# Fitting a helical minibinder to a Nostocales permease

The surface this binder covers is a patchwork of strands and loops. Exposed hydrophobic side chains and stretches of open backbone lie in the middle, with acidic and basic residues around the rim. It belongs to a sugar ABC transporter permease from Nostocales, and the sequence here may be just one domain of that protein.

Target: MTTPSTVEVTISLFDPDLDEQELQEKVQNLLPQIREVDGVEEASLVEVQAAPEYAKGDGFVVGTVKAVIVAGSKALFDFLKERLSGKPIELTVKAPDGRELRIKAENEEKFTFAFEKAQEFLNTPR

Starting binder: ESEEEIEERLEEYEIALRIIGEKIELILDAMLERAENGEEISEEKLEKRISNIDFYIEQYRPVLIGFLEFLASQ

The binder has 74 residues and meets the target with two helices. Helix 1 crosses the target's Phe14, Pro16 and Val61, while helix 2 runs from its Asp17 toward Tyr54. A script chooses the swaps, applying them to the best binder so far, called the working design. All structures and binding effects here are computed predictions, not measurements.

## K23Y and A30W

Together, K23Y and A30W are predicted to be strongly deleterious. In the starting binder, Lys23 hydrogen-bonds to the backbone of target Leu13 and Val62 and leans against Phe14, while Ala30 rests on target Pro16. The variant has no reliable modelled pose. Two large rings may crowd these snug sites, but neither can be blamed alone.

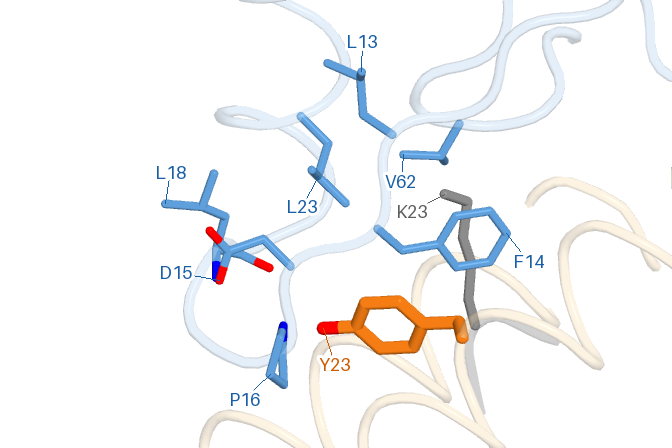
K23Y, laid onto the earlier design's pose near target Leu13, Phe14 and Val62, with the old side chain gray, the new one orange and target residues blue. Only one of the repeated predictions is pictured each time, with dashes for its possible hydrogen bonds; the text goes by what most predictions agree on, which may be fewer bonds.

## A16L, K23M, A30H and F55D

Combining A16L, K23M, A30H and F55D gives a large predicted loss, with no dependable placement on the target. Methionine cannot make the side-chain hydrogen bonds of binder Lys23. Aspartate replaces Phe55, which lies against target Glu20, Lys56 and Val62, and both small alanines grow. Any of these could contribute.

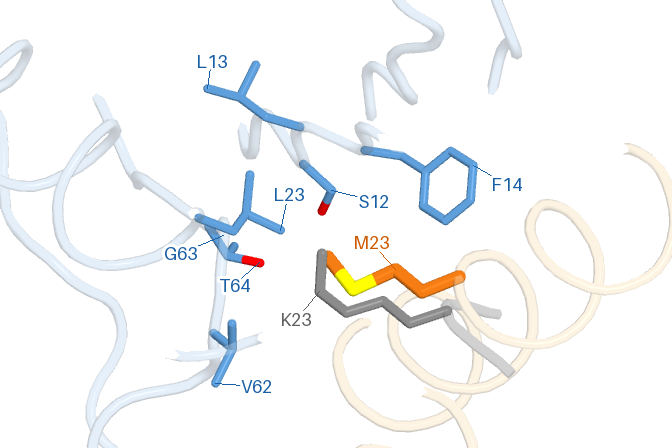
K23M beside target Leu13, Phe14 and Val62.

## K23F, L26Y, K45Y and K48L

The set K23F, L26Y, K45Y and K48L is expected to hurt badly. It removes binder Lys23's hydrogen bonds and the salt bridges from Lys45 and Lys48 to target Asp17 and Glu22, respectively. It also enlarges binder Leu26, next to target Phe14 and Pro16. The resulting pose is uncertain, plausibly because so much polar pairing disappears at once.

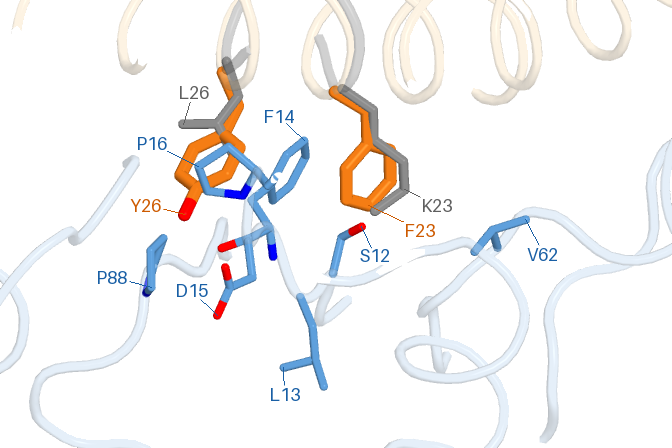
K23F and L26Y, laid onto the earlier design's pose near target Leu13, Phe14, Pro16 and Val62.

## E11D

E11D is predicted to be neutral, so the starting binder remains the working design. The shorter acid keeps the salt bridge to target Lys94. It trades one like-charged target neighbor, Glu8, for another, Glu100, which probably leaves the electrostatic balance much as it was.

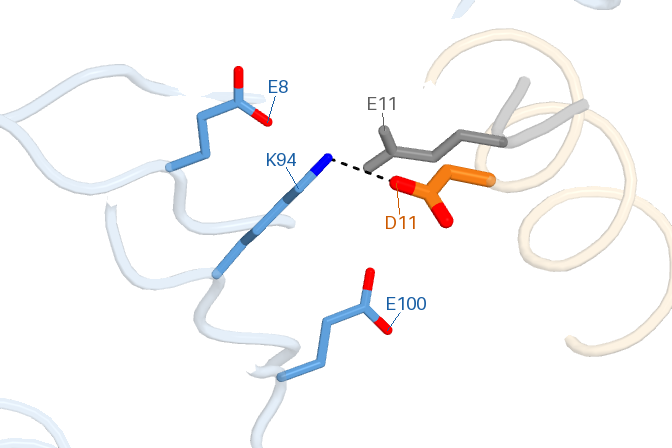
E11D among target Glu8, Lys94 and Glu100.

## E22K

E22K brings a predicted loss. Binder Glu22 touches target Phe14 and sits close to Glu90, so reversing its charge looks attractive. However, target Arg102 and Lys104 are also nearby, and lysine may simply exchange one repulsion for another. The variant's pose is too uncertain to confirm this.

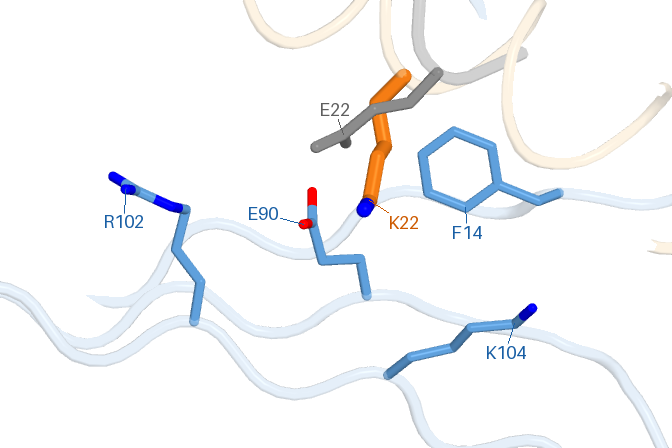
E22K with target Phe14, Glu90, Arg102 and Lys104.

## I20Y

I20Y is predicted to be beneficial and becomes the working design. Binder Ile20 makes no consistent contact, whereas tyrosine reaches target Val61 and Val62 and hydrogen-bonds to the backbone of Phe60 and Val62. A hydroxyl-tipped ring suits a loop that offers both greasy side chains and exposed backbone. That likely outweighs the losses elsewhere, including binder Lys23's bond to target Val62.

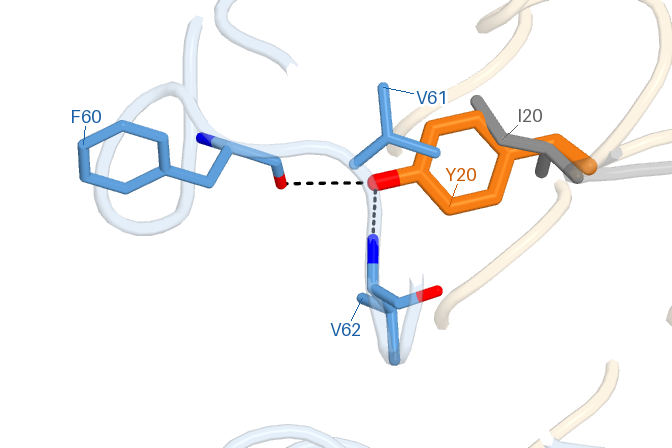
I20Y against target Phe60, Val61 and Val62.

## E11A and A30Y

Pairing E11A with A30Y produces a large predicted loss and no trustworthy pose. Alanine gives up the salt bridge that binder Glu11 now makes with target Lys66, and tyrosine adds bulk where Ala30 only grazes target Pro16. Every ring tried at binder position 30 has come with a steep predicted drop, hinting at limited room, though always alongside other swaps.

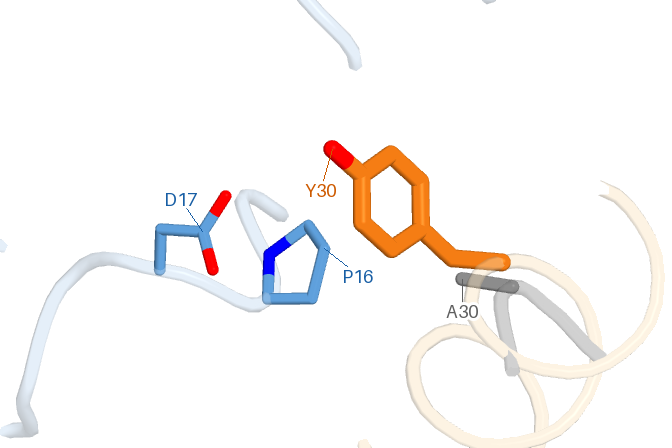
A30Y, laid onto the earlier design's pose beside target Pro16 and Asp17.

## I19L

I19L is expected to hurt. Binder Ile19 sits against target Val61, and with leucine the complex no longer settles into a clear pose. The two residues have the same size and similar hydrophobicity, so shape is the likely issue: leucine branches farther from the backbone.

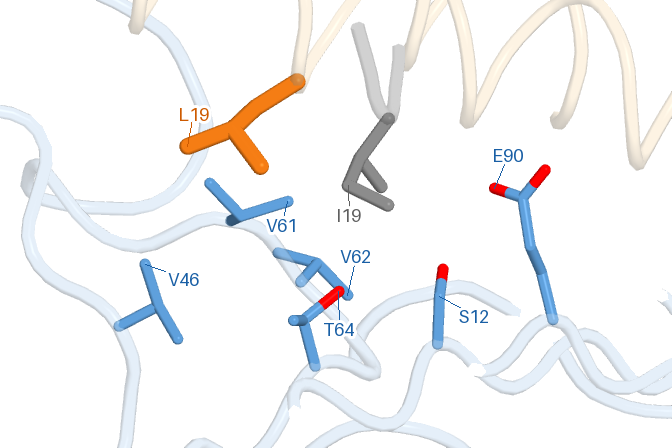
I19L near target Ser12, Val61 and Thr64.

## I19M

I19M is predicted to be deleterious too, again without a reliable pose. Methionine is flexible, but it reaches farther than isoleucine. Taken with the leucine result, this suggests that the space beside target Val61 prefers a side chain whose bulk stays near the binder's helix.

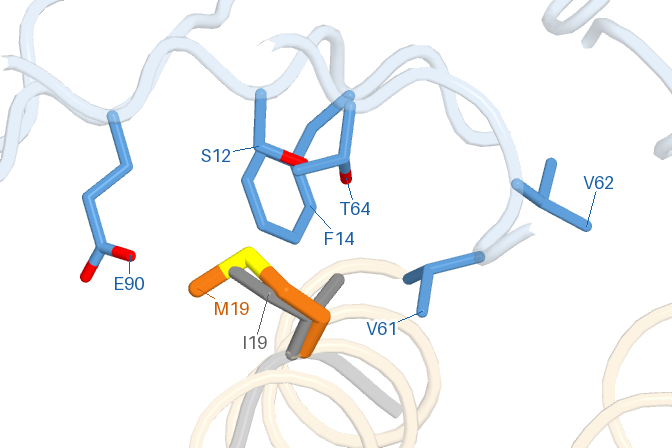
I19M near target Phe14, Val61 and Thr64.

## L26I and P62G

L26I with P62G yields a predicted gain, and both swaps are carried forward. Binder Ile26 touches target Phe14, as leucine did. Gly62 keeps the backbone-to-backbone hydrogen bond with target Ala51 but loses proline's contact with Tyr54, which binder Arg61 now touches. Removing a rigid proline might let helix 2 settle differently, though the contacts do not show which swap matters.

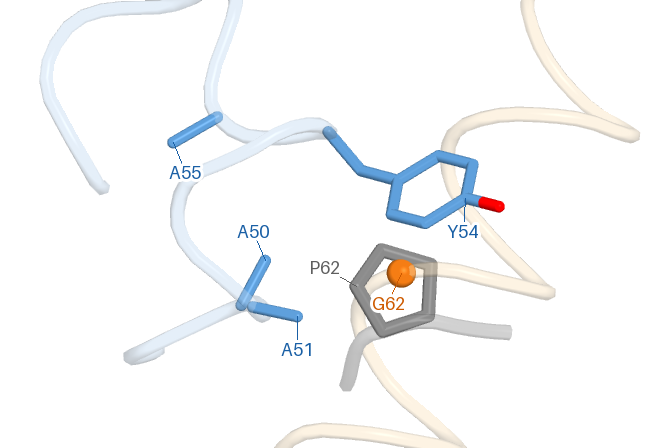
P62G beside target Ala51 and Tyr54.

## K23H

K23H is expected to help, and it joins the working design. Binder Lys23 was bonding to the backbone of target Leu13. Histidine bonds to that of Val62 instead and stays against Phe14. Nearby, binder Ile26 picks up target Pro88, and Ala30 regains Pro16.

A compact ring with hydrogen-bonding nitrogens seems well matched to this partly polar spot. Tyrosine is larger, and phenylalanine and methionine lack a donor, although those three were only tried with other swaps.

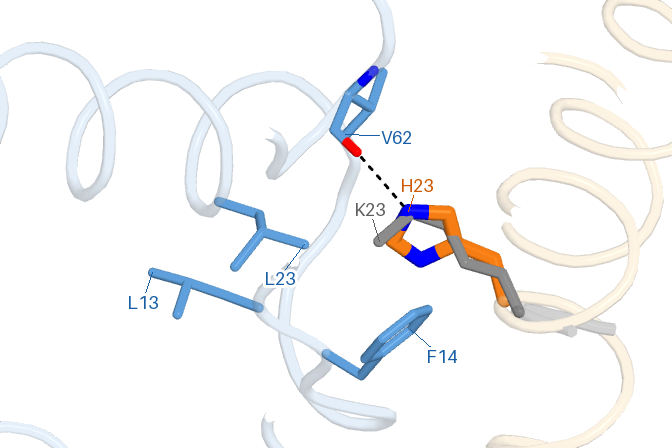
K23H among target Leu13, Phe14 and Val62.

## I27T and R49Y

The predicted effect of I27T and R49Y is neutral, and the pair is set aside. Binder Thr27 retains little of isoleucine's contact with target Pro16. Tyr49 still covers that proline and replaces arginine's salt bridge to target Asp17 with a hydrogen bond. The swaps may offset each other, or both may matter little.

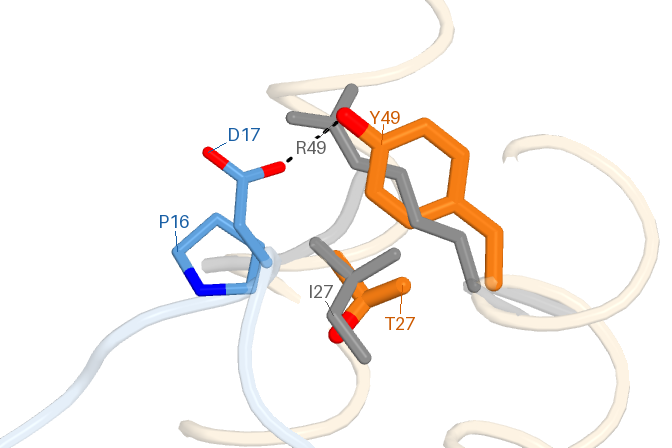
R49Y and I27T around target Pro16 and Asp17.

## K48R

K48R makes no appreciable predicted difference and is not kept. Arginine preserves both the hydrogen bond to target Asp17's backbone and the salt bridge to target Glu22, though it loses contact with Leu18. Either long, positive side chain appears able to serve this acidic edge.

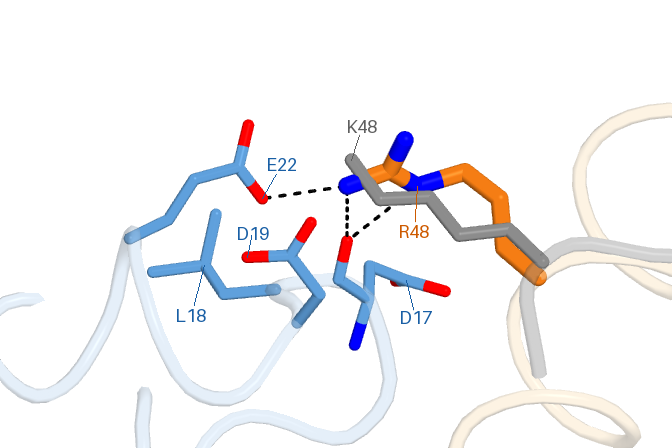
K48R with target Asp17, Leu18 and Glu22.

## G62S

G62S is also predicted to be neutral, so glycine stays. Serine keeps the backbone bond to target Ala51, adds a side-chain hydrogen bond to the same residue and touches Tyr54. Meanwhile, binder Gln59 loses its bond to target Tyr54's backbone, so the new contacts may just compensate.

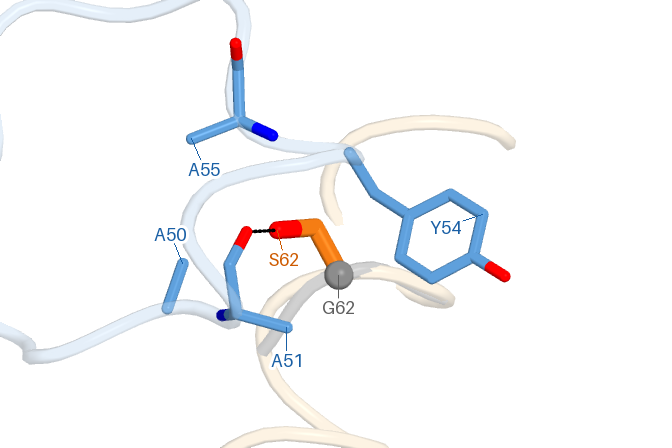
G62S next to target Ala51 and Tyr54.

## E11D, E12F, E22D and R49E

E11D, E12F, E22D and R49E add up to a predicted loss. Binder Phe12 gains contact with target Val48 and Gln49, but Tyr13 loses its hold on those residues. Binder Asp11 bridges to target Lys94 but not Lys66, and Asp22 remains beside the like-charged target Glu90.

Binder Glu49 abandons arginine's contacts with target Pro16 and Asp17. An acid facing an acid is a plausible culprit, but this design does not isolate it.

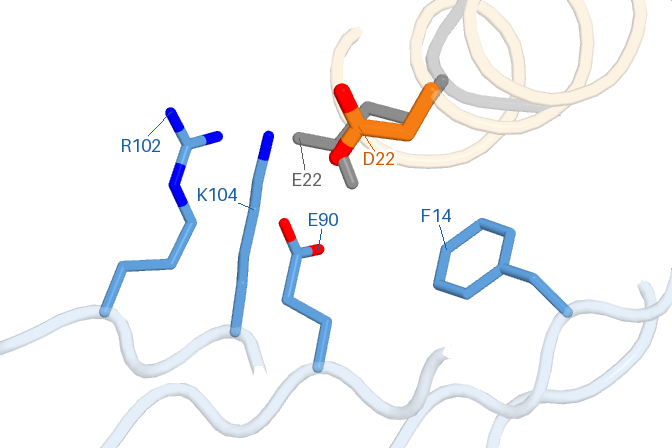
E22D near target Phe14, Glu90 and Lys104.

## I65L

With I65L, predicted binding is essentially unchanged, and the working design keeps isoleucine. Leucine stays against target Tyr54 while letting go of Ala51. This end of helix 2 seems less particular about branching than binder position 19.

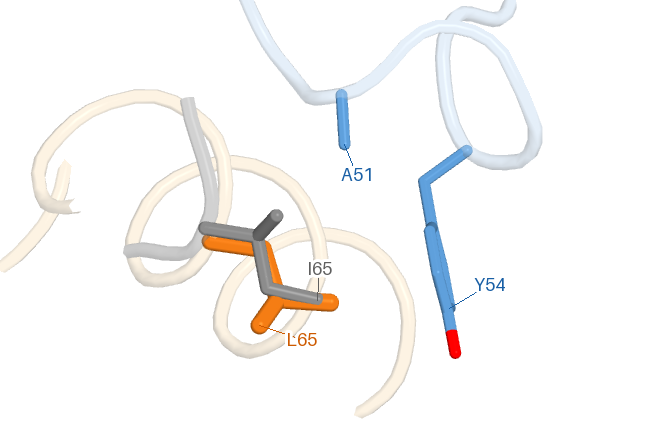
I65L beside target Ala51 and Tyr54.

## R18Y, I19S, I26V and F55R

R18Y, I19S, I26V and F55R are predicted to be neutral as a group, and none is retained. Binder Tyr18 hydrogen-bonds to target Glu90, giving up a salt bridge but also the like-charge encounter with Arg102. Binder Arg55 forms a salt bridge with target Glu20.

On the other side of the ledger, binder Ser19 only brushes target Phe14 and Val61, Val26 loses target Pro16 and Pro88, and Tyr20 loses its backbone bonds. Better charge pairing may be offsetting a looser center.

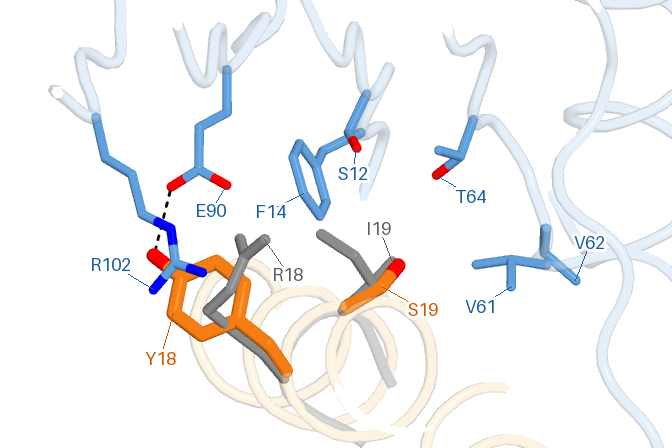
I19S and R18Y with target Phe14, Val61, Glu90 and Arg102.

## I15L, I19V, E22M and R49Y

The combination of I15L, I19V, E22M and R49Y is predicted to be beneficial and becomes the working design. Binder Leu15 reaches target Thr10, where isoleucine made only glancing contacts elsewhere. Val19 keeps target Phe14 and Val61, consistent with a preference for compact side chains. Met22 lies across target Phe14, Glu90 and Lys104 without the old charge conflict. Tyr49 covers target Pro16 and hydrogen-bonds to Asp17, which also gains a salt bridge from binder Arg34.

An uncharged residue between the target's opposing charges is an appealing explanation, but no single swap can take the credit.

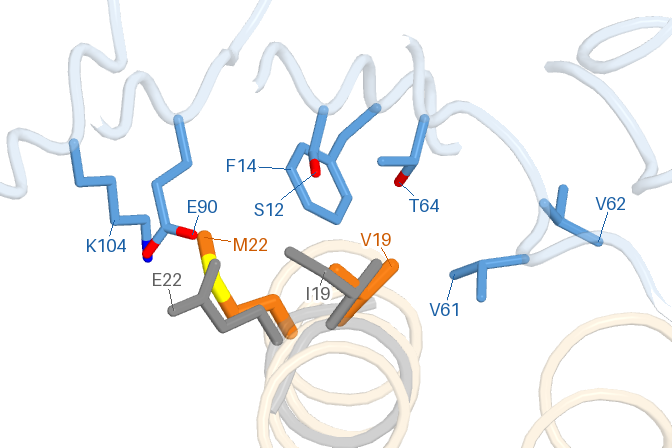
I19V and E22M with target Phe14, Val61, Glu90 and Lys104.

## E14Q, L15A, I26L and F55L

E14Q, L15A, I26L and F55L are expected to hurt, and they are dropped. Binder Gln14 loses a faint contact with target Arg102, Ala15 cannot reach target Thr10, and Leu55 still touches target Glu20. Binder Leu26 keeps target Phe14 but loses Pro16 and Pro88. Thinner coverage by helix 1 probably contributes, although valine at position 26 lost the same contacts in a neutral design.

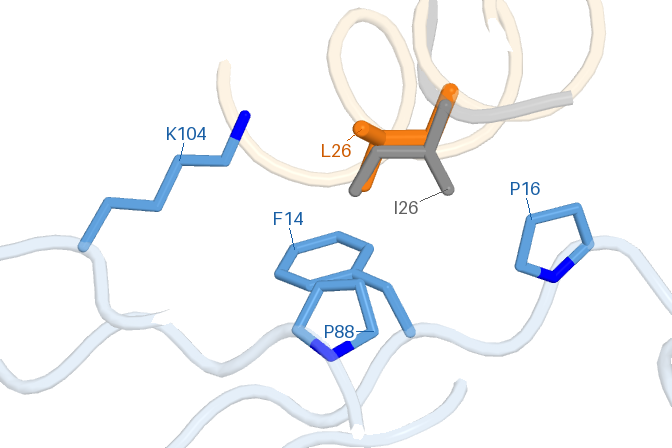
I26L with target Phe14, Pro16 and Pro88.

## What this target wants

The best design overall carries I15L, I19V, I20Y, E22M, K23H, L26I, R49Y and P62G. It shows a large predicted gain over the start, with a confidently modelled interface.

Final binder: ESEEEIEERLEEYELALRVYGMHIEIILDAMLERAENGEEISEEKLEKYISNIDFYIEQYRGVLIGFLEFLASQ

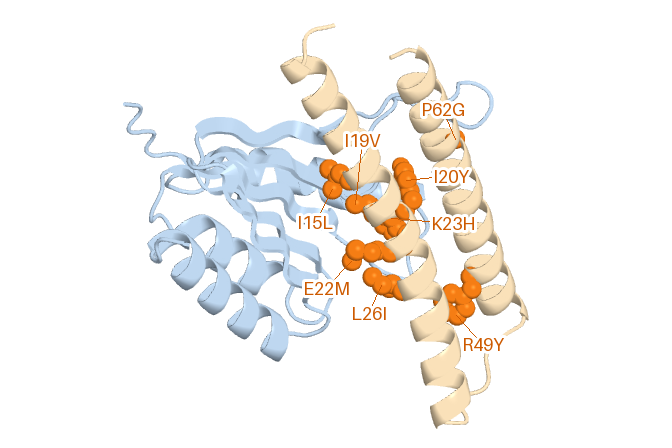
The whole final complex, with the target pale blue, the binder pale orange and the side chains that differ from the start as orange spheres.

The predictions favor a closely fitted helix 1 over target Phe14, Pro16, Val61 and Val62. The clearest evidence is for binder Tyr20 and His23, each a predicted gain alone, and each combining ring contact with a hydrogen bond to target backbone. Around them, the favored binder has a compact valine or isoleucine at 19, leucine at 15, uncharged methionine at 22, isoleucine at 26 and a small alanine at 30. Most of these choices rest on grouped swaps.

At the rim, the models favor complementary polar partners. Binder Arg34, Lys45 and Tyr49 engage target Asp17, lysine or arginine at binder position 48 meets target Glu22, and an acid at 11 meets target Lys94. Glycine or serine at binder position 62 keeps the backbone bond to target Ala51.

The predictions argue against leucine or methionine at binder position 19 and lysine at 22. More tentatively, they disfavor rings at 30, an acid at 49, and side chains at 23 that are oversized or cannot hydrogen-bond.